# Design review: an antibody Fv against a halobacterial output domain-containing protein

The target is a Halobacterial output domain-containing protein from Halobellus, and the stretch modelled here may be one domain of a longer chain.

Target sequence: MEYSPRPETVSGAVVSAVADAEDVSPLELTPLASVLDPDALDALFASDSMAIEEVRFDYEGYTVVIDDNRDVTLLE

The binder is an antibody Fv, a heavy and a light variable domain paired together. Binder residues carry the prefix H: or L:, and residues without a prefix belong to the target. Numbering runs sequentially along each chain, so it does not follow an antibody numbering scheme.

Starting sequence, heavy then light: VH: QVQLVQSGAEVKKPGSSVKVSCKASGGTFSNHFVSWVRQAPGQGLEWMGGILPNVGFTNYAQKFQGRVTITADESSAYMELSSLRSEDTAVYYCATWYVFDYDAAFTYWGQGTLVTVSS VL: DIQMTQSPSTLSASVGDRVTITCRASQNVNSDLAWYQQKPGKAPNLLIYKASTLHTGVPSRFSGSGSGTEFTLTISSLQPDDLATYYCQQYYRRYTFGQGTKVEVK

Predicted complex (target, then binder):
């Protein structure tokens, strides 16, 4: 098993969760970058020092919710 | 280096609203978390809320929830405070940090905007 | 909300003195603590972030230490230019400032 000092990004987790829910490849989704800046989203969550209870946005027909534990939940 | 320039002093009546602006000179706010911090005369600093424009994320201090609205465009951020009272008399600062520095301390500060609420 | 309490509220010292300001958090904030200097009529300036990292351009006589709930700002040799009010600020959960410490030069 390969070790990585940088675990999966929040933006990658969002795309993966939606791709799984839609039962498609991530390449078939609308790019997340068309909704928000995924690098800025990742940077926000990379610092545990942000006072973030959650971030919400619409993507692929879901309301995506990311909490302060970086858990991704999809709501319809 | 971003330089923050705020709008001029305001005198307001109780019950009205004020909208203070903060402009990024020579840059944009797209990768900055932009906060508003106020300071009543002779008192300390109080965080009101902030916005990360290119994620569409806003966060408000509970004390100001429902009275403050923070918005932004390409190079400017705005704080609107409604239902003004005399205790809202304060200097209002914009303060920012660059998200790719990965540290949320306020690196950049505007010069402050005095808002006076009096009859 | 995480409350931040500074001590002392006012401090008077001579040029060359070692000055220590403390800041206590009501709960653990890890090392997510900043120190700011504010001179009369001016916006605050960042001195220290992550409890102990000196911001670019800040004189080396300033230092910070601590983690968890207790933090210290130290000025190793007070200068006349250090007349200011100093604020600690946690940024572990939202943002909360201490009430400030006014430093006066004798």
């Amino acid at each position: 098993m390969e070790y990585s000092p940088r675990p999966e990004t929040v933006s990658g987790a969002v795309v993966s969760a939606v791709a799984d829910a839609e039962d498609v490849s991530p390449l078939e989704l609308t790019p997340l970058a068309s909704v928000l800046d995924p690098d800025a989203l990742d940077a926000l969550f990379a610092s545990d020092s942000m006072a973030i209870e959650e971030v919400r946005f619409d993507y692929e027909g879901y309301t995506v919710v990311i909490d302060d534990n970086r858990d991704v939940t999809l709501l319809e | 280096q971003v330089q923050l320039v705020q709008s001029g002093a305001e005198v307001k009546k109780p019950g009205s609203s004020v909208k203070v602006s903060c402009k990024a000179s020579g840059g944009t706010f797209s990768n900055h978390f932009v906060s508003w911090v106020r300071q009543a005369p002779g008192q300390g600093l109080e965080w009101m809320g902030g916005i990360l424009p290119n994620v569409g994320f806003t966060n408000y201090a509970q004390k100001f929830q429902g009275r403050v609205t923070i918005t932004a465009d390409e190079s400017s951020a705005y704080m609107e405070l409604s239902s003004l009272r005399s205790e809202d008399t304060a200097v209002y600062y914009c303060a920012t940090w660059y998200v790719f520095d990965y540290d949320a301390a306020f690196t950049y500060w505007g010069q402050g905007t005095l808002v006076t609420v009096s009859s | 909300d995480i409350q931040m309490t500074q001590s002392p509220s006012t401090l008077s010292a001579s040029v060359g003195d070692r000055v220590t300001i403390t800041c206590r958090a009501s709960q653990n904030v890890n090392s997510d603590l900043a120190w700011y200097q504010q001179k009369p009529g001016k916006a605050p300036n960042l001195l220290i972030y992550k409890a102990s990292t000196l911001h670019t351009g800040v004189p080396s006589r300033f230092s910070g230490s601590g983690s968890g709930t207790e933090f210290t700002l130290t000025i190793s040799s007070l200068q006349p230019d250090d007349l200011a009010t100093y604020y600690c600020q946690q940024y572990y959960r939202r943002y909360t400032f201490g009430q400030g410490t006014k430093v006066e030069v004798k």

The site combines a greasy patch with an acidic rim. Small and aliphatic side chains (A40, L41, A43, L44, A46) line a helical stretch, M50 and I52 follow in a loop, and V55 lies on a strand. Around them sit D37, D39, D48, E53, E54 and D68. In the starting model, the heavy chain covers most of the greasy patch: H:L52, H:V55 and H:F57 from CDR-H2, and H:W97, H:V99, H:F100 and H:Y102 from CDR-H3. H:N54 bonds to D37. The light chain works at the edge, with L:D32 and L:Y91 against S49 and L:R94 in a salt bridge with E53.

Structures and binding outcomes alike are computed estimates; nothing here has been measured.

## L:S31E with L:R93K

Should L:S31E and L:R93K be made, recognition of the target is predicted to continue essentially unaltered. The parent sequence stays as it is. L:S31, in CDR-L1, has no steady partner on the target, and neither does its glutamate replacement. In CDR-L3, L:R93 only grazes A51 and D68, while the lysine settles against A51. The likely reason for the flat result is that one swap touches nothing and the other keeps its positive charge.

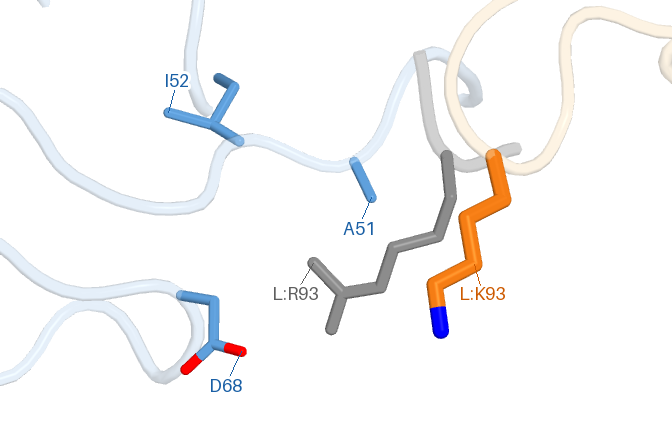
Close-up of L:R93K, with the old side chain in gray, the new one in orange and target residues A51, I52 and D68 in blue. In every panel, a dashed line is a polar contact in that particular model; the text follows the consensus of the predictions, so the two can differ.

## H:V55H with L:D32G

The candidate with H:V55H and L:D32G, set against the parent sequence, is predicted to be a weaker binder, and neither swap is kept. H:V55, in CDR-H2, lies against A40 and L41; the histidine merely brushes L36. L:D32 in CDR-L1 sits on S49, and glycine leaves that spot empty. Neighbouring H:N54 also loses its bonds to D37, although H:F100 gains contact with A40. A polar ring probably suits this greasy patch less well than valine, but the pair does not separate the two effects.

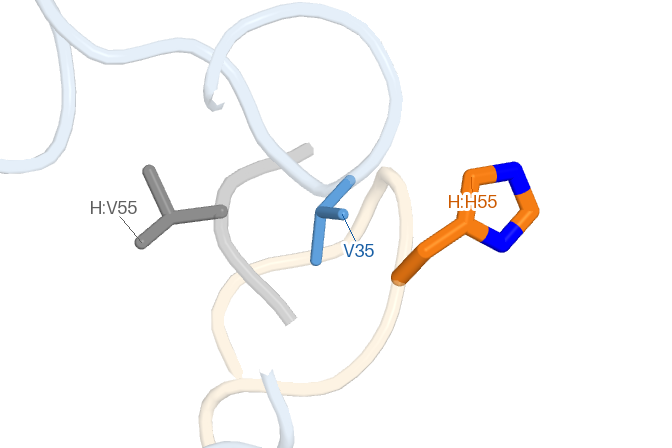
Close-up of H:V55H, with the old binder laid onto the new pose and target residue V35 drawn.

## H:F100Y with H:Y102E

Should the binder carry H:F100Y and H:Y102E, its affinity for the target is expected to fall. The parent sequence is unchanged. Both positions are in CDR-H3. The tyrosine at 100 keeps the phenylalanine's place against D39 and A43. At 102, the original tyrosine covers A43 and A46, whereas glutamate makes only light contact with A46 and S47. New light-chain contacts from L:Y91 to S49 and L:Y92 to M50 do not rescue the prediction. Losing a large aromatic from a greasy surface is a plausible cause, though H:F100Y could contribute.

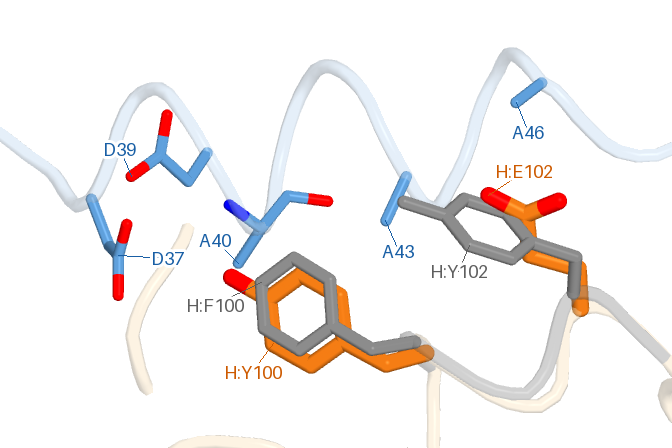
Close-up of H:F100Y and H:Y102E, with target residues D37, D39, A40, A43 and A46.

## H:N54S with L:D32N

The candidate with H:N54S and L:D32N shows better predicted binding, and both swaps enter the parent sequence. In CDR-H2, H:N54 bonds to D37 through both backbone and side chain; serine keeps only the backbone-to-backbone bond. In CDR-L1, L:D32 rests on S49, while the asparagine's side chain bonds to the backbone of D48. H:F100 also reaches A40. A neutral amide may sit more comfortably than a carboxylate beside acidic D48, but the two swaps arrive together and the credit cannot be divided.

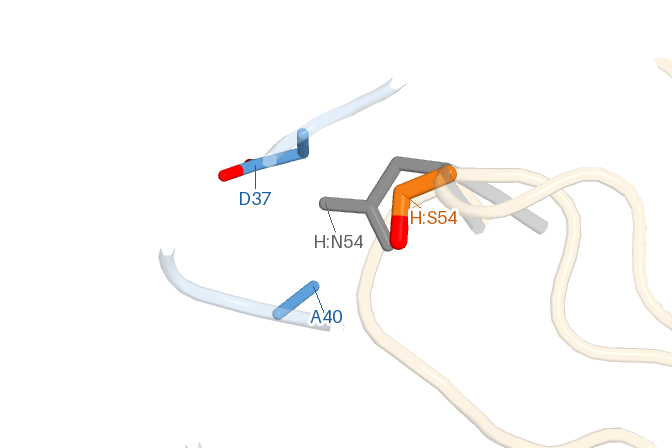
Close-up of H:N54S, with target residues D37 and A40.

## H:V99A with L:Y91I

Should H:V99A and L:Y91I be made, recognition of the target is predicted to deteriorate badly. Neither is carried forward. H:V99, in CDR-H3, fits against A40 and A43; alanine scarcely meets A43. L:Y91, in CDR-L3, covers S49, and isoleucine makes only faint contact with S49 and M50. H:W97 gains M50, but not enough to compensate. Both replacements are smaller than the originals, so lost packing is the likely problem, with the blame unassigned.

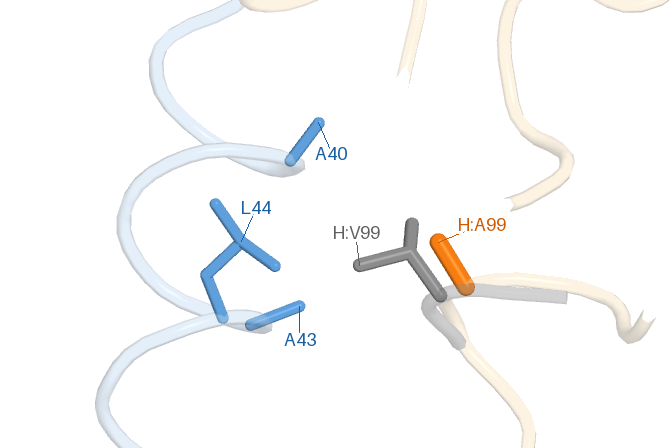
Close-up of H:V99A, with target residues A40, A43 and L44.

## H:S54G with H:Y102E

The candidate with H:S54G and H:Y102E, set against the parent sequence, is predicted to be a weaker binder and is set aside. H:S54 holds D37 through a backbone-to-backbone bond; glycine loses it and only skims L36 and D37. H:Y102 spans A43 and A46, while glutamate keeps A46 alone. As in the earlier pairing with H:F100Y, L:Y91 and L:Y92 pick up contacts with S49 and M50. The repeated poor result with H:Y102E hints that an acidic side chain is a poor substitute for the aromatic ring, without proving it.

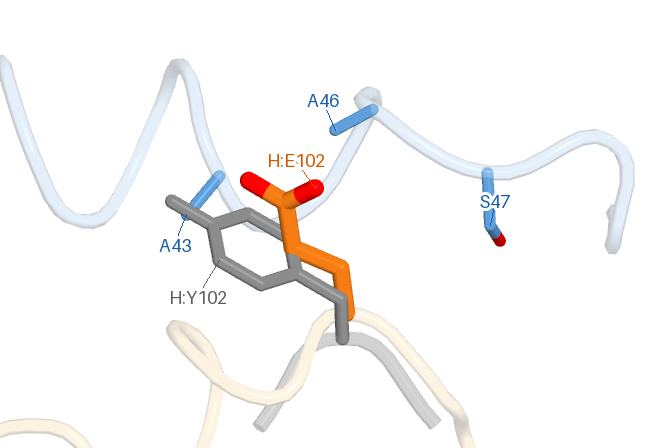
Close-up of H:Y102E, with target residues A43, A46 and S47.

## H:N31L with H:S54H

Should the binder carry H:N31L and H:S54H, its affinity for the target is predicted to fall. The parent sequence remains in place. H:N31, in CDR-H1, only skirts D37 and A40, and leucine does the same. Histidine at 54 preserves the serine's backbone bond to D37, and H:W97 even gains contact with L44. These contacts give no clear account of the loss.

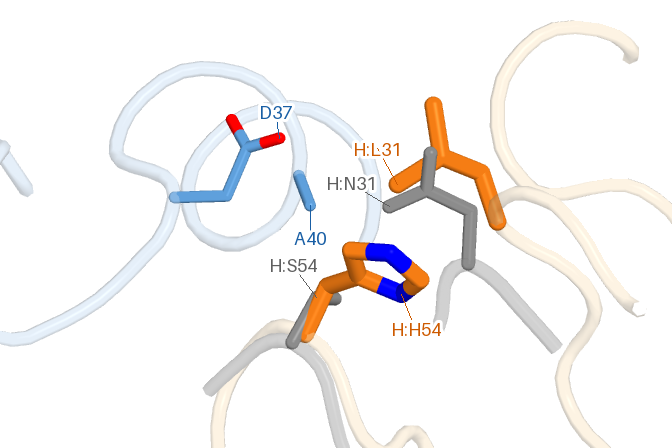
Close-up of H:S54H and H:N31L, with target residues D37 and A40.

## H:F33H with H:S54A

The candidate with H:F33H and H:S54A shows poorer predicted binding, so neither swap is adopted. H:F33, in CDR-H1, lies on I52, a contact that histidine reduces to a light touch. Alanine at 54 retains the backbone bond to D37. The weakened contact with I52 is the visible change, and it may reflect the poorer match between a polar ring and an aliphatic side chain. An effect from H:S54A remains possible.

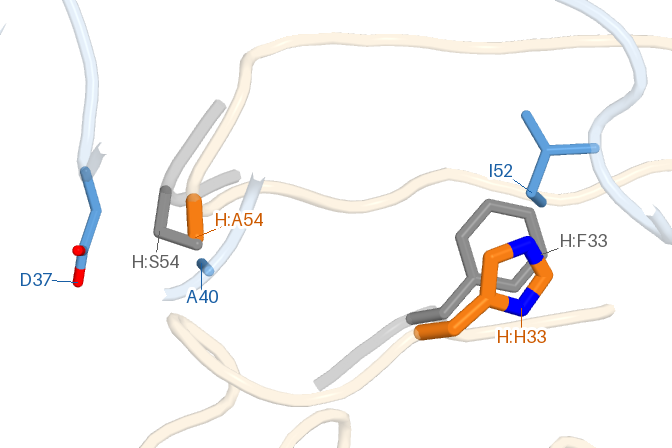
Close-up of H:S54A and H:F33H, with target residues D37, A40 and I52.

## H:W97M with H:F100I

Should H:W97M and H:F100I be made, recognition of the target is predicted to deteriorate sharply. The parent sequence holds. In this model H:W97 only glances off L44, while methionine finds M50. H:F100 is the firmer contact, pressed against D39, A40 and A43; isoleucine touches all three only weakly. L:K50 also loses its salt bridge with D48. The missing aromatic bulk at 100 is a reasonable suspect, but both CDR-H3 positions change together.

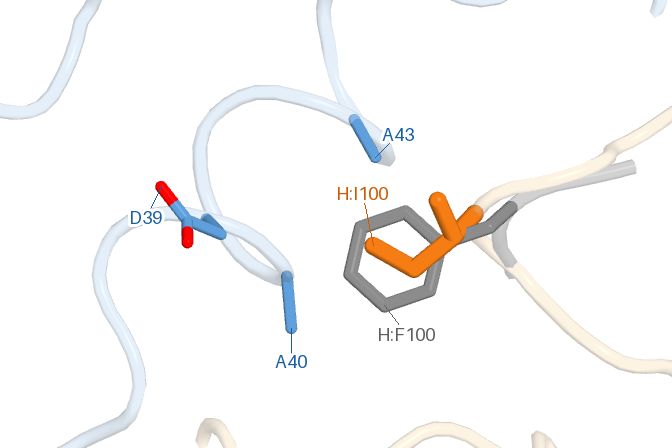
Close-up of H:F100I, with target residues D39, A40 and A43.

## L:N30K with L:R94G

The candidate with L:N30K and L:R94G, set against the parent sequence, is predicted to be a stronger binder, and both swaps are carried forward. L:N30, in CDR-L1, has no steady target partner, nor does the lysine. L:R94, in CDR-L3, has a backbone bond to A51 and a salt bridge with E53; glycine gives up both, leaving faint contact. Meanwhile H:W97 gains L44 and M50, and H:A104 gains M50. The direct contacts do not explain the improvement, though the better heavy-chain packing may be part of it.

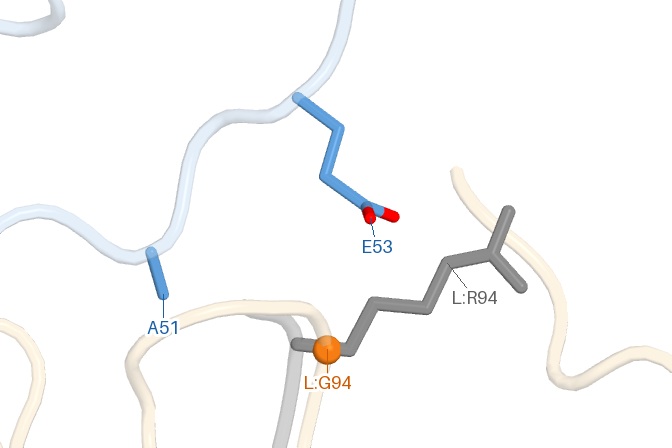
Close-up of L:R94G, with target residues A51 and E53.

## H:L52S with H:F57Y

Should the binder carry H:L52S and H:F57Y, its affinity for the target is predicted to fall steeply. Neither CDR-H2 swap is kept. H:L52 sits on L44, which serine barely reaches. Tyrosine at 57 retains the phenylalanine's contacts with I52 and V55. Bonds to S49 from H:A104 and L:K50 disappear, as does the contact from H:D103. Replacing leucine with a small polar residue probably hurts at this greasy spot, though H:F57Y is not cleared.

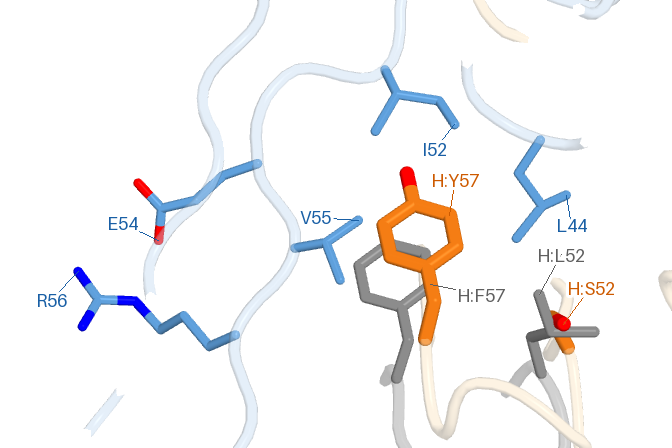
Close-up of H:F57Y and H:L52S, with target residues L44, I52, E54, V55 and R56.

## H:F57N with H:D103S

The candidate with H:F57N and H:D103S shows much poorer predicted binding, and the parent sequence stands. H:F57 covers I52 and V55; asparagine keeps V55, and its side chain bonds to the backbone of R56. H:F33 takes up contact with I52. In CDR-H3, H:D103 rests on S49, where serine has only a slight hold. The lost contact at S49 may matter, but the contacts do not account for so large a drop.

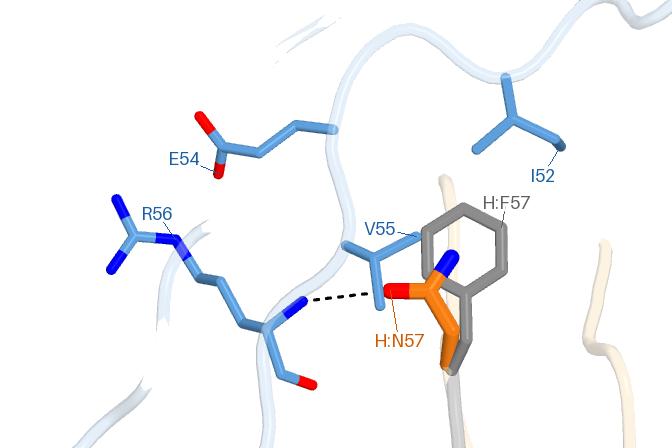
Close-up of H:F57N, with target residues I52, E54, V55 and R56.

## H:V55T with L:N32Q

Should H:V55T and L:N32Q be made, recognition of the target is predicted to deteriorate greatly. Both are dropped. Threonine leaves the valine's place on A40 and L41 for L36. L:N32 loses its side-chain bond to the backbone of D48, and glutamine lies on S49 instead. Contacts from H:W97 to M50 and H:V99 to L44 also go, as does a bond from the backbone of H:Y102 to S47. Valine's greater greasiness probably suits the helix better, but L:N32Q may share the cost.

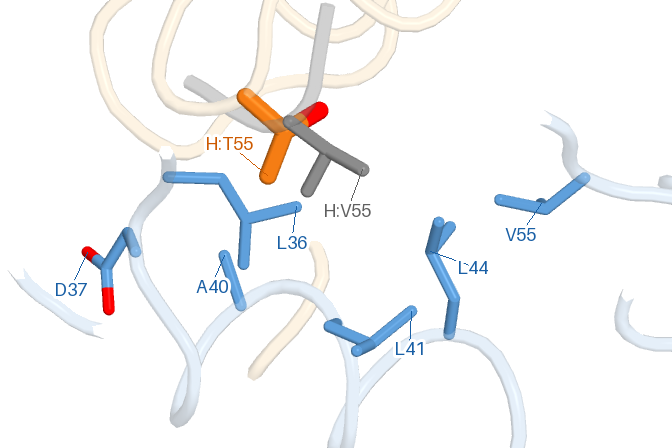
Close-up of H:V55T, with target residues L36, D37, A40, L41, L44 and V55.

## H:F57T with L:Y95F

The candidate with H:F57T and L:Y95F, set against the parent sequence, is predicted to be a stronger binder, and both swaps join the parent sequence. Threonine keeps contact with V55, and its side chain bonds to the backbone of R56. H:F33 covers I52, and the side chain of H:N59 bonds to the backbone of E54. In CDR-L3, L:Y95 sits on A51; phenylalanine reaches I52 as well. Contacts from H:W97 and H:V99 to L44 are lost. A less polar ring beside A51 and I52 is a plausible benefit, but not an isolated one.

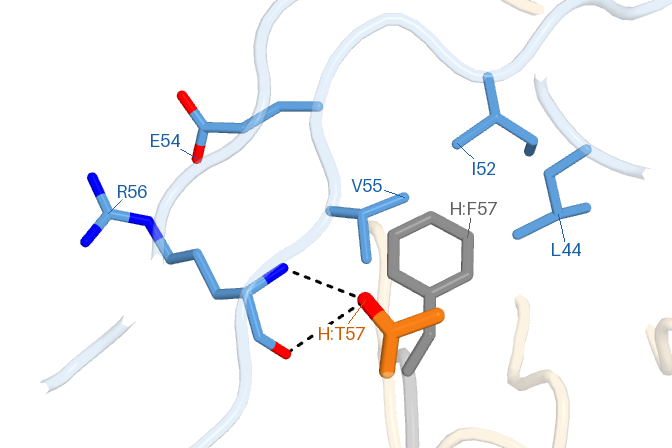
Close-up of H:F57T, with target residues L44, I52, E54, V55 and R56.

## H:F100W with L:Y91R

Should the binder carry H:F100W and L:Y91R, its affinity for the target is predicted to fall heavily. The parent sequence is untouched. Tryptophan keeps D39 and A43 but loses A40, as does H:V99. L:Y91 gives up its packing on S49, where arginine forms a bond through its backbone. L:N32 also loses D48, despite new contacts from H:W97 to L44 and L:R93 to D68. The larger ring may fit poorly at 100, but L:Y91R is an equally open explanation.

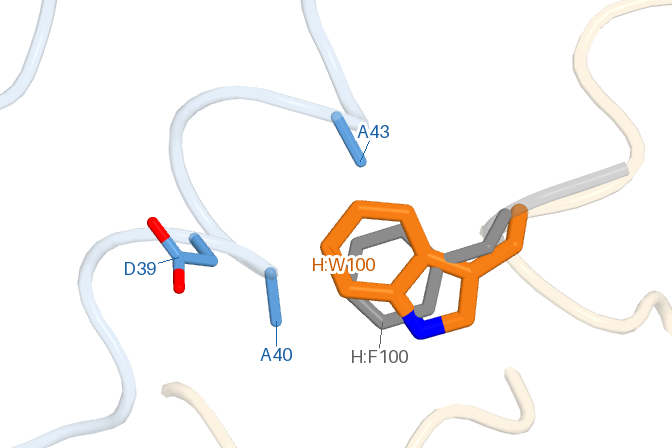
Close-up of H:F100W, with target residues D39, A40 and A43.

## H:Y102P with L:G94T

The candidate with H:Y102P and L:G94T shows far poorer predicted binding, and neither swap is accepted. H:Y102 spans A43, A46, S47 and M50, with a backbone bond to S47; proline has no steady contact. L:G94 bonds to A51 through its backbone, and threonine loses that link. The whole pose shifts, and contacts from H:V99 to A43, L:N32 to D48 and L:R93 to E53 vanish. Losing the tyrosine's broad contact is a likely contributor, though the pair cannot isolate it.

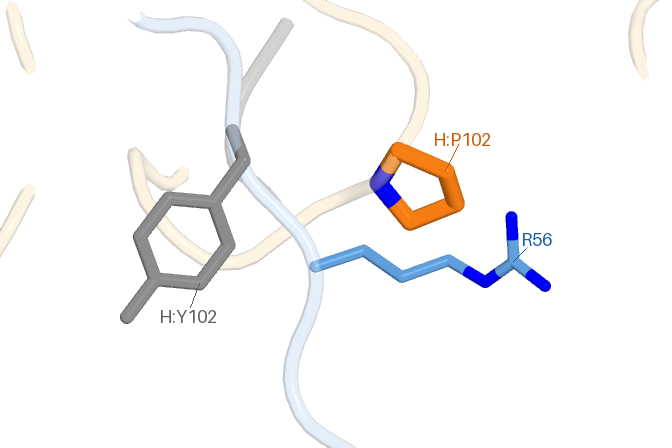
Close-up of H:Y102P, with the old binder laid onto the new pose and target residue R56 drawn.

## The final design

The best design overall is the parent sequence as it now stands, carrying H:N54S, H:F57T, L:N30K, L:D32N, L:R94G and L:Y95F. It is predicted to bind far better than the starting design.

Final sequence, heavy then light: VH: QVQLVQSGAEVKKPGSSVKVSCKASGGTFSNHFVSWVRQAPGQGLEWMGGILPSVGTTNYAQKFQGRVTITADESSAYMELSSLRSEDTAVYYCATWYVFDYDAAFTYWGQGTLVTVSS VL: DIQMTQSPSTLSASVGDRVTITCRASQNVKSNLAWYQQKPGKAPNLLIYKASTLHTGVPSRFSGSGSGTEFTLTISSLQPDDLATYYCQQYYRGFTFGQGTKVEVK

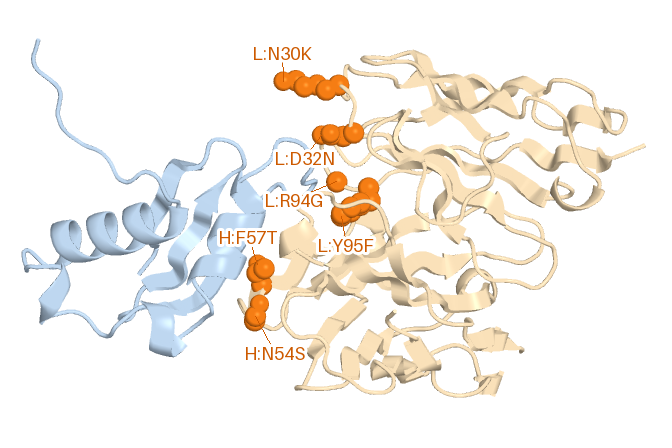
The whole final complex, with the target in pale blue, the binder in pale orange and the side chains that differ from the start as orange spheres.

## What this target wants from a binder

The predictions favor a greasy heavy-chain core. H:L52 and H:V55 meet L44, A40 and L41 and appear to need aliphatic side chains; serine at 52, and histidine or threonine at 55, all appear in weaker candidates. In CDR-H3, H:V99, H:F100 and H:Y102 cover the helical alanines. Phenylalanine remains the favored choice at 100 over tyrosine, isoleucine and tryptophan, and tyrosine at 102 over glutamate and proline. Each of these swaps was tried with a partner, so the preferences are suggestive rather than isolated.

Around that core, modest polar groups seem to serve better than bulk. Serine at H:54 keeps the backbone bond to D37, but alanine and histidine keep it too in weaker pairings, so that bond alone is not enough. Threonine at H:57 appears in a stronger candidate, while asparagine with similar contacts appears in a much weaker one; the difference may lie in their partners.

On the light chain, the predictions favor asparagine at L:32 beside D48, tyrosine at L:91 on S49, glycine at L:94 and phenylalanine at L:95 against A51 and I52. A positive charge at L:93 suits the acidic surroundings of E53 and D68, and lysine does about as well as arginine there. Yet the gain seen with L:R94G warns that a salt bridge is not automatically worth keeping. What to avoid is trimming or adding polarity in the greasy core, and placing an acidic side chain at H:102.